The target is an anti-sigma factor antagonist from a Solirubrobacterales bacterium.

Target sequence: MITILPVSTELSINRSDDDRGVVLALSGELDVVSAPQLEQCLKEVLAQPDARVLLDLNGLRFVDSAGVSVLIKAKKDAEASGRAVVLRRPTEQLHRVFSLLGLADWLVYED

Starting nanobody, numbered sequentially along the chain: EVQLVESGGGLVQAGGSLRLSCVASGITIDDSIMAWYRQPPGNERDWVATILDDKTFYADSVKGRFTVSRDNAKNTLYLQMNSLEPEDTATYYCWDFEHGIWGQGTLVTVSS

Predicted structure:
Amino acid sequence: MITILPVSTELSINRSDDDRGVVLALSGELDVVSAPQLEQCLKEVLAQPDARVLLDLNGLRFVDSAGVSVLIKAKKDAEASGRAVVLRRPTEQLHRVFSLLGLADWLVYED
Amino acid sequence: EVQLVESGGGLVQAGGSLRLSCVASGITIDDSIMAWYRQPPGNERDWVATILDDKTFYADSVKGRFTVSRDNAKNTLYLQMNSLEPEDTATYYCWDFEHGIWGQGTLVTVSS
Repeated sequence: MITILPVSTELSINRSDDDRGVVLALSGELDVVSAPQLEQCLKEVLAQPDARVLLDLNGLRFVDSAGVSVLIKAKKDAEASGRAVVLRRPTEQLHRVFSLLGLADWLVYED
Repeated sequence: EVQLVESGGGLVQAGGSLRLSCVASGITIDDSIMAWYRQPPGNERDWVATILDDKTFYADSVKGRFTVSRDNAKNTLYLQMNSLEPEDTATYYCWDFEHGIWGQGTLVTVSS
């Protein structure tokens, strides 16, 4: 059998807190397999009234349509309930996808 | 074969309404991220609206006048266009993000 290196589906979520709220630094791959992990984490963090969450996206090596869907839903649902989700430091892939979807103005590029 | 086919375009007076349809075949569009784009004559293709599940998003130029929706039973995406202006004249395309496919387009002409 030829050993083929598998495509990684691992997602790492590193939480830290600062004055502006909760920072979730995402690294690895956000796809149909790992998207539930982010959804569950967001559910827990956004349970507080007026919760503010910064998703740092710079470490995402890959995002498929399921991953994009989680990011969009999180941002939209937060706005509807008086909470905040900030999408920071998208990769070039995410920038292109969000631009094609007409959502490029949702993205923040500051450190 | 995987296809998106737009229809419902035509000539309409300013202030009028049209409803565009985009019928998908070879794929299921429920839960897909889908969008409408338009290309005015001699210009670039511009984003119009996006739908994800029950969430909808609109370009500022069409917000309040256009409504995107989908009928999963008919595997069809819709664009309801009200209060049409001459600047809405364009070929309208539907797009499926997951499969990366475009329809062939349907022409909308709004006369003043």

All structures and outcomes here came from computational prediction, and none was confirmed by experiment.

The first round paired T50I with D53I, both in the binder's CDR2. T50 had hydrogen-bonded to the backbone of target L101, and D53 had formed a salt bridge with target K73. With both edits introduced, the nanobody became a weaker binder in the prediction. The model could not place it reliably. Isoleucine can make neither polar interaction, so either loss might have been responsible.

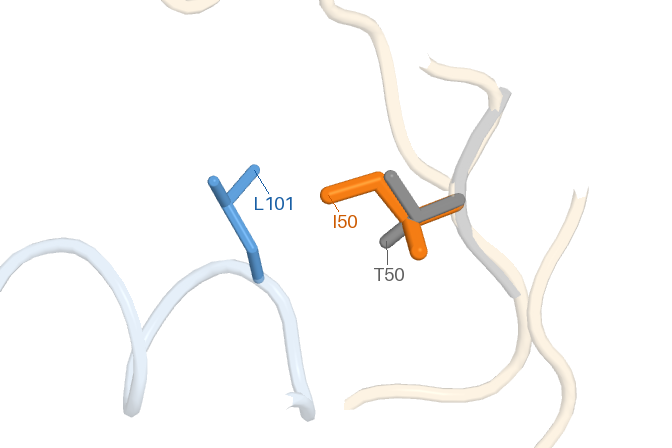
T50I beside target L101, overlaid on the earlier pose, with the old side chain gray, the new one orange and the target blue. Throughout, dashed lines are the polar contacts of just the one model drawn; the text goes by what most predictions agree on, which may be fewer bonds.

Round two tried L52S and F57V, also in CDR2. L52 had rested against the target's helical S69, I72 and K73, and F57 against its I72, L103 and W106. Predicted engagement of the target waned, and no dependable pose emerged. Shrinking both side chains probably left too little nonpolar surface to cover target I72.

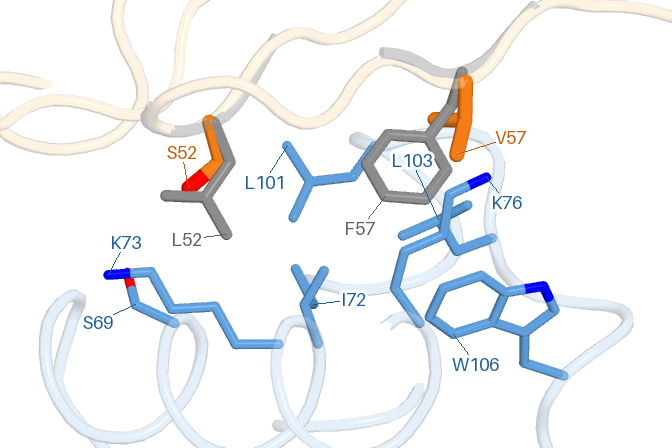
L52S and F57V overlaid on the earlier pose, near target S69, I72, K73, L103 and W106.

Round three combined I33F in CDR1 with T50I. I33 had touched target V68 and L101, the residue whose backbone T50 bonded. Modelled recognition was poorer, with the binder's position left uncertain. The ring may have crowded the site, or the missing hydroxyl may have been enough.

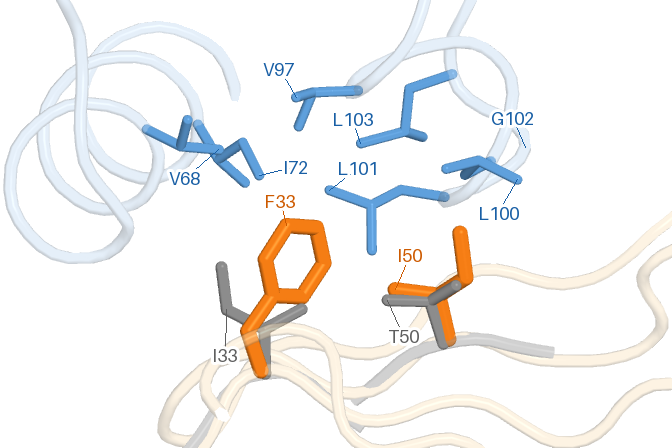
I33F and T50I overlaid on the earlier pose, near target V68, L100 and L101.

Next came I33Y with F57H, changing the side chains over target V68 and L101 and over target I72, L103 and W106. This binder was predicted to stick less well than the working design, still the starting sequence. No reliable complex was available to inspect, but both edits brought polar groups to largely greasy surfaces, a plausible cost.

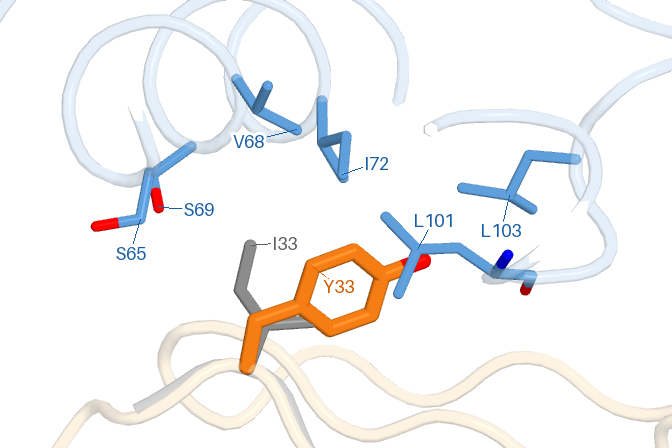
I33Y overlaid on the earlier pose, near target V68, S69 and L101.

Round five made D53N and F57Y, altering the partner of target K73 and the ring against target I72, L103 and W106. Computed binding deteriorated, and the pose was again unresolved. Although both edits roughly preserve shape, one removes a charge and the other adds a hydroxyl, and their effects could not be separated.

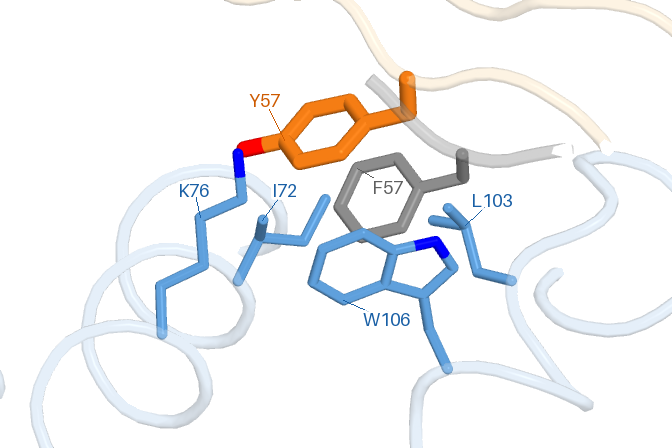
F57Y with target I72, K76, L103 and W106.

Round six changed only CDR3, with F97R. The binder's F97 had lain against target S65, V68 and V97. Introducing arginine lowered the predicted affinity and left no trustworthy pose. Two valines offer nothing to compensate a charge, so this patch probably suited the nonpolar ring better.

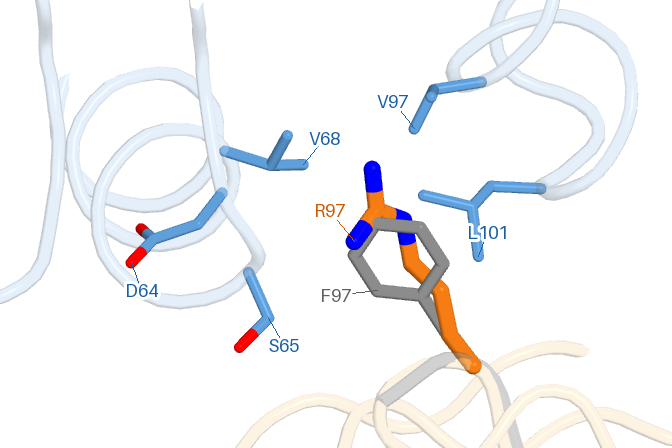
F97R overlaid on the earlier pose, near target S65, V68 and V97.

Round seven brought S32D in CDR1 and K55R in CDR2. S32 had made no consistent contact, while K55 had lain along target K73 and K76 and formed a salt bridge with target D77. With these edits, the nanobody became a much tighter binder in the model, and this variant became the working design.

D32 made no lasting contact either. R55 kept the lysine's contacts, although its charge sat close to that of target K73. Elsewhere, binder I33 gained target S69, and binder Y37 stopped packing against target L100. Arginine's broad guanidinium group may have paired better with D77, but neither edit was tested alone, and an indirect contribution from D32 remained possible.

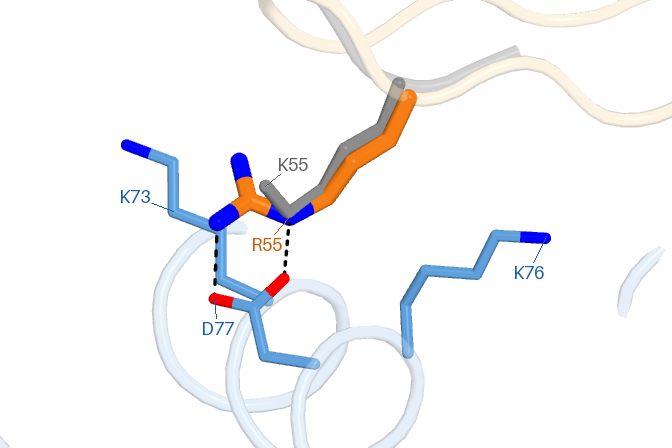
K55R with target K73, K76 and D77.

Round eight tested F57I alone. The phenylalanine now touched target I72, K76, L103 and W106. Predicted engagement fell away sharply. I57 reached only L103, while binder I33 lost target S69 and binder L52 lost target K73. Being hydrophobic was apparently insufficient, and the ring's breadth seemed necessary to span this surface.

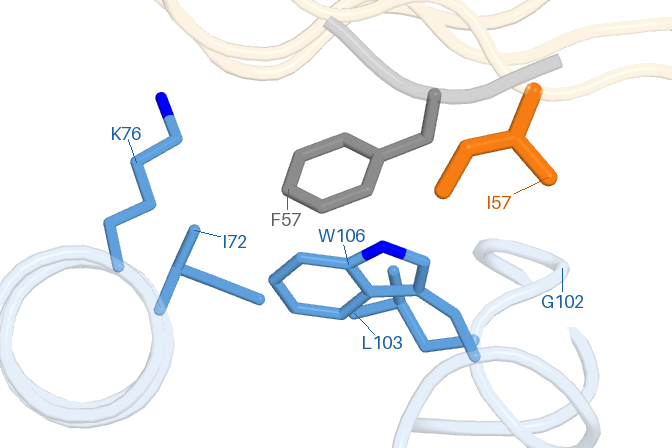
F57I with target I72, K76, L103 and W106.

In round nine, I33H accompanied R55Y. I33 had been touching target V68, S69 and L101, and R55 target K73, K76 and D77. Recognition was predicted to be poorer. H33 retained all those neighbours, and binder Y37 regained its packing on target L100. Y55 still lay against both lysines but made a hydrogen bond to D77 in place of the salt bridge. The lost charge pairing, or a polar ring on a nonpolar patch, could explain the decline.

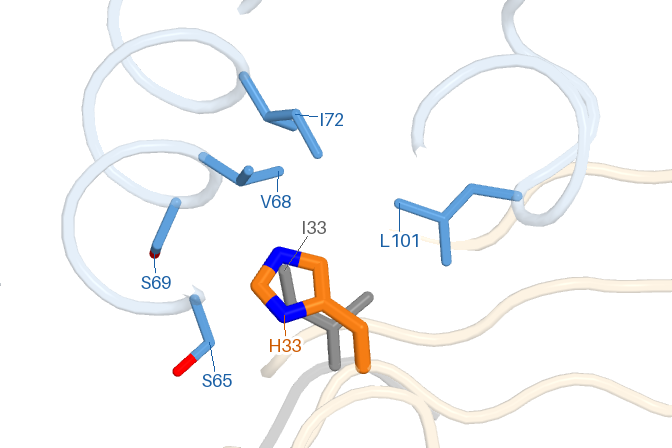
I33H with target V68, S69 and L101.

Round ten took I33Y by itself, replacing the isoleucine against target V68, S69 and L101. The variant was predicted to stick far less well than the working design and could not be docked with confidence. Tyrosine was probably too bulky or too polar here, consistent with the earlier variants carrying rings at this position.

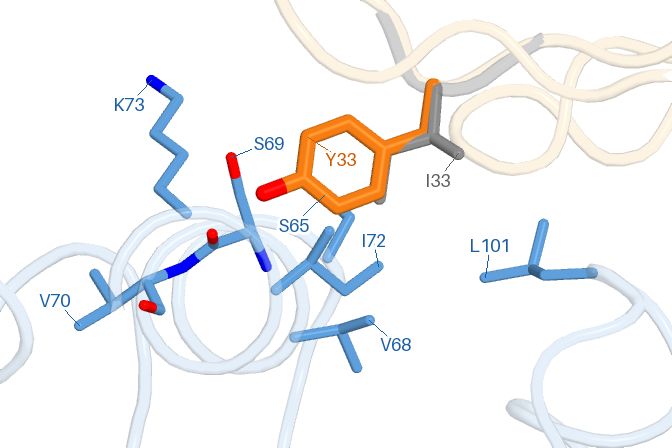
I33Y overlaid on the earlier pose, near target V68, S69 and L101.

Round eleven introduced F57Q at the ring covering target I72, K76, L103 and W106. Modelled binding deteriorated greatly. The binder shifted, and Q57 lay against target L101 and G102 instead. Binder I33 lost target S69 and L101, and binder Y37 lost its hydrogen bond to the backbone of target L100. These wider losses suggested that the phenylalanine helped hold the whole nanobody in register.

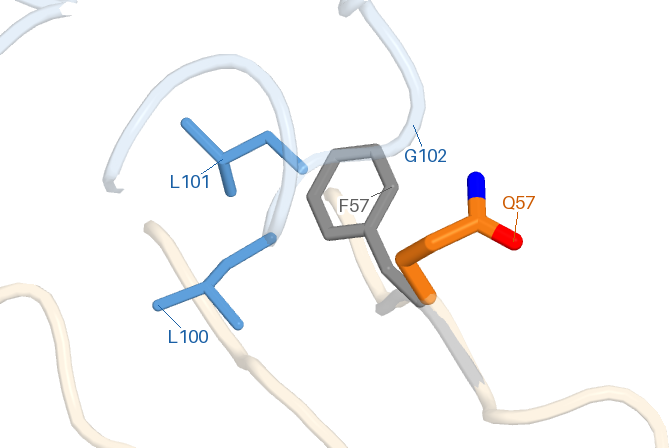
F57Q with target L100, L101 and G102, the earlier binder overlaid on the new pose.

Round twelve combined L52I and F57L, at the two side chains sharing target I72. The pair lowered predicted affinity substantially, and the model found no convincing arrangement. Both replacements are hydrophobic, which pointed to shape. Losing the ring was a likely cause, although L52I was never assessed separately.

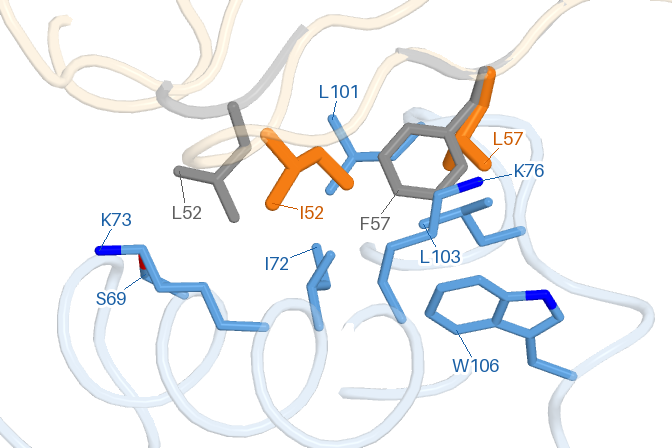
L52I and F57L overlaid on the earlier pose, near target S69, I72, L103 and W106.

Round thirteen made the single edit L52V, where leucine had touched target S69, I72 and K73. The nanobody became a tighter binder by prediction, and the edit joined S32D and K55R in the working design. V52 kept S69 and I72 but no longer reached K73. The contacts alone did not explain the gain, though a compact nonpolar side chain may have fitted more easily against the helix.

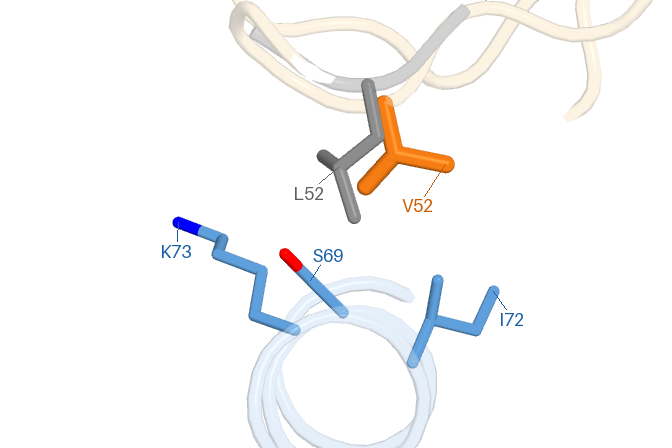
L52V with target S69, I72 and K73.

Round fourteen paired T50Y with R55D. T50 had been packing against target L101 as well as bonding to its backbone, and R55 had held the salt bridge to target D77. Computed engagement waned severely, with no dependable pose. Aspartate would be expected to repel D77, and tyrosine could hardly put its hydroxyl where threonine's had been. Either could have sufficed.

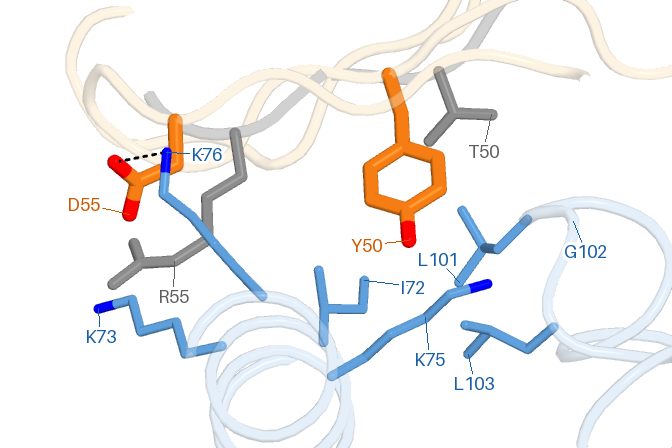
T50Y and R55D with target residues including K73, K76 and L101.

Round fifteen tried I33G and V52D. The old side chains had covered target V68, S69 and L101, and target S69 and I72, respectively. Predicted recognition was much poorer, and the binder's placement was uncertain. Glycine removed a packing side chain altogether, while aspartate put a charge beside I72, so both plausibly undermined the hydrophobic contact.

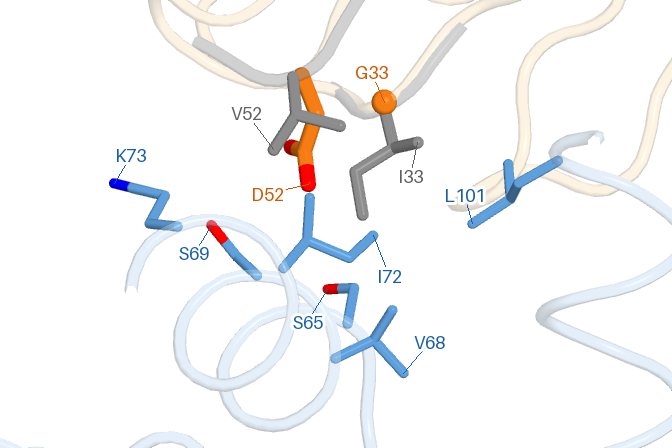
I33G and V52D overlaid on the earlier pose, near target V68, S69, I72 and L101.

Round sixteen replaced two phenylalanines through F57L and F97E. The first had touched target I72, K76, L103 and W106, and the second target S65, V68 and V97. This binder was expected to stick far more weakly than the working design. In a shifted pose, L57 kept all its partners except K76, whereas E97 left its patch for target L101. Binder I33 lost target S69, binder R55 lost target K76, and the salt bridge from binder D53 broke. As with arginine, a charge at binder position 97 seemed ill suited, though F57L may have shared the cost.

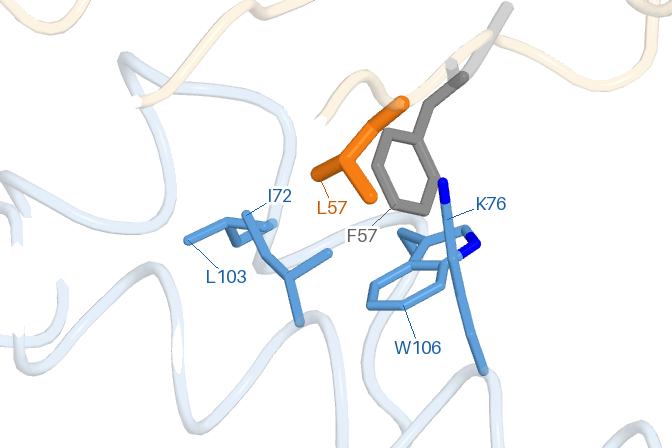
F57L with target I72, K76, L103 and W106.

Round seventeen isolated D53A, at the aspartate paired with target K73. Predicted binding deteriorated markedly. A53 touched target K76 instead, binder V52 lost target S69, and binder R55 no longer lay against K73. The aspartate had probably secured this part of CDR2, perhaps also offsetting the neighbouring positive charges of R55 and K73. That reading fitted the earlier isoleucine and asparagine variants too.

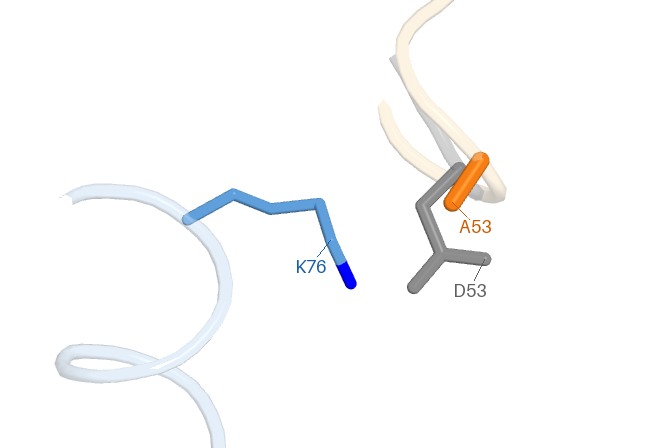
D53A with target K76, the earlier binder overlaid on the new pose.

Round eighteen made E98D and H99N in CDR3. E98 had been hydrogen-bonding to target S65, while H99 had no persistent contact. Introducing the pair raised the predicted affinity, and both edits were kept. D98 preserved the hydrogen bond and also packed against S65, N99 had no regular partner, and binder D53 added packing against target K73. The shorter acid may have made a snugger fit, but the gain could be credited only to the pair.

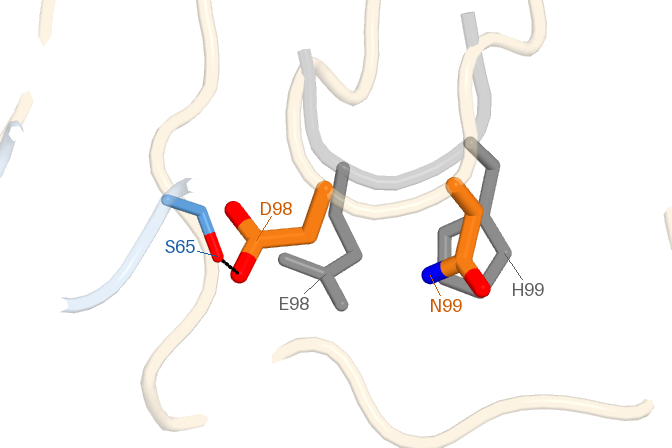
E98D and H99N with target S65.

That variant was the best of the run. Carrying S32D, L52V, K55R, E98D and H99N, it was predicted to bind far better than the start, with a confidently modelled interface.

Final sequence: EVQLVESGGGLVQAGGSLRLSCVASGITIDDDIMAWYRQPPGNERDWVATIVDDRTFYADSVKGRFTVSRDNAKNTLYLQMNSLEPEDTATYYCWDFDNGIWGQGTLVTVSS

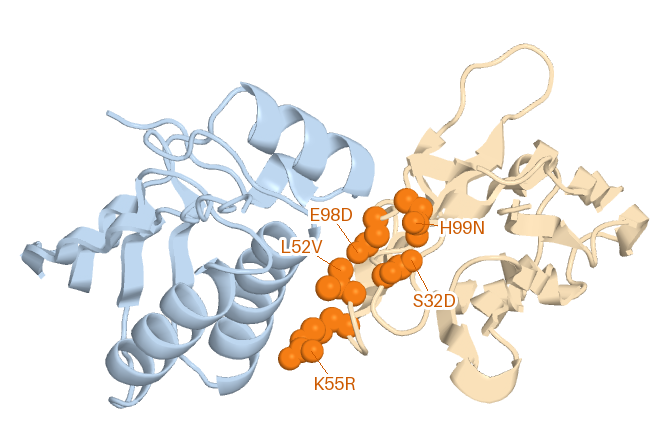
The final complex, with the target pale blue, the binder pale orange and the side chains that differ from the start as orange spheres.

The predictions favored a binder that covered the target's helical, nonpolar surface with closely fitting side chains. That meant phenylalanine at 57 across target I72, L103 and W106, phenylalanine at 97 over target V68 and V97, isoleucine at 33 against target V68 and L101, and a compact valine at 52 beside target I72. Binder Y37, W47 and T50 supplied hydrogen bonds to the backbone of target L100 and L101, and binder W95 packed against both residues. Of these four, only T50 was varied, and never alone.

Around that core, the predictions favored aspartate at 53 for target K73, a positive side chain at 55 for target D77 and a short hydrogen-bond acceptor at 98 for target S65, with arginine at 55 and aspartate at 98 each supported only as part of a pair. They argued against replacing the ring at 57, removing the charge at 53, or putting a bulky ring at 33 or a charge at 97. Less certainly, they also disfavored polar residues at 52, an acid at 55 and the loss of threonine at 50.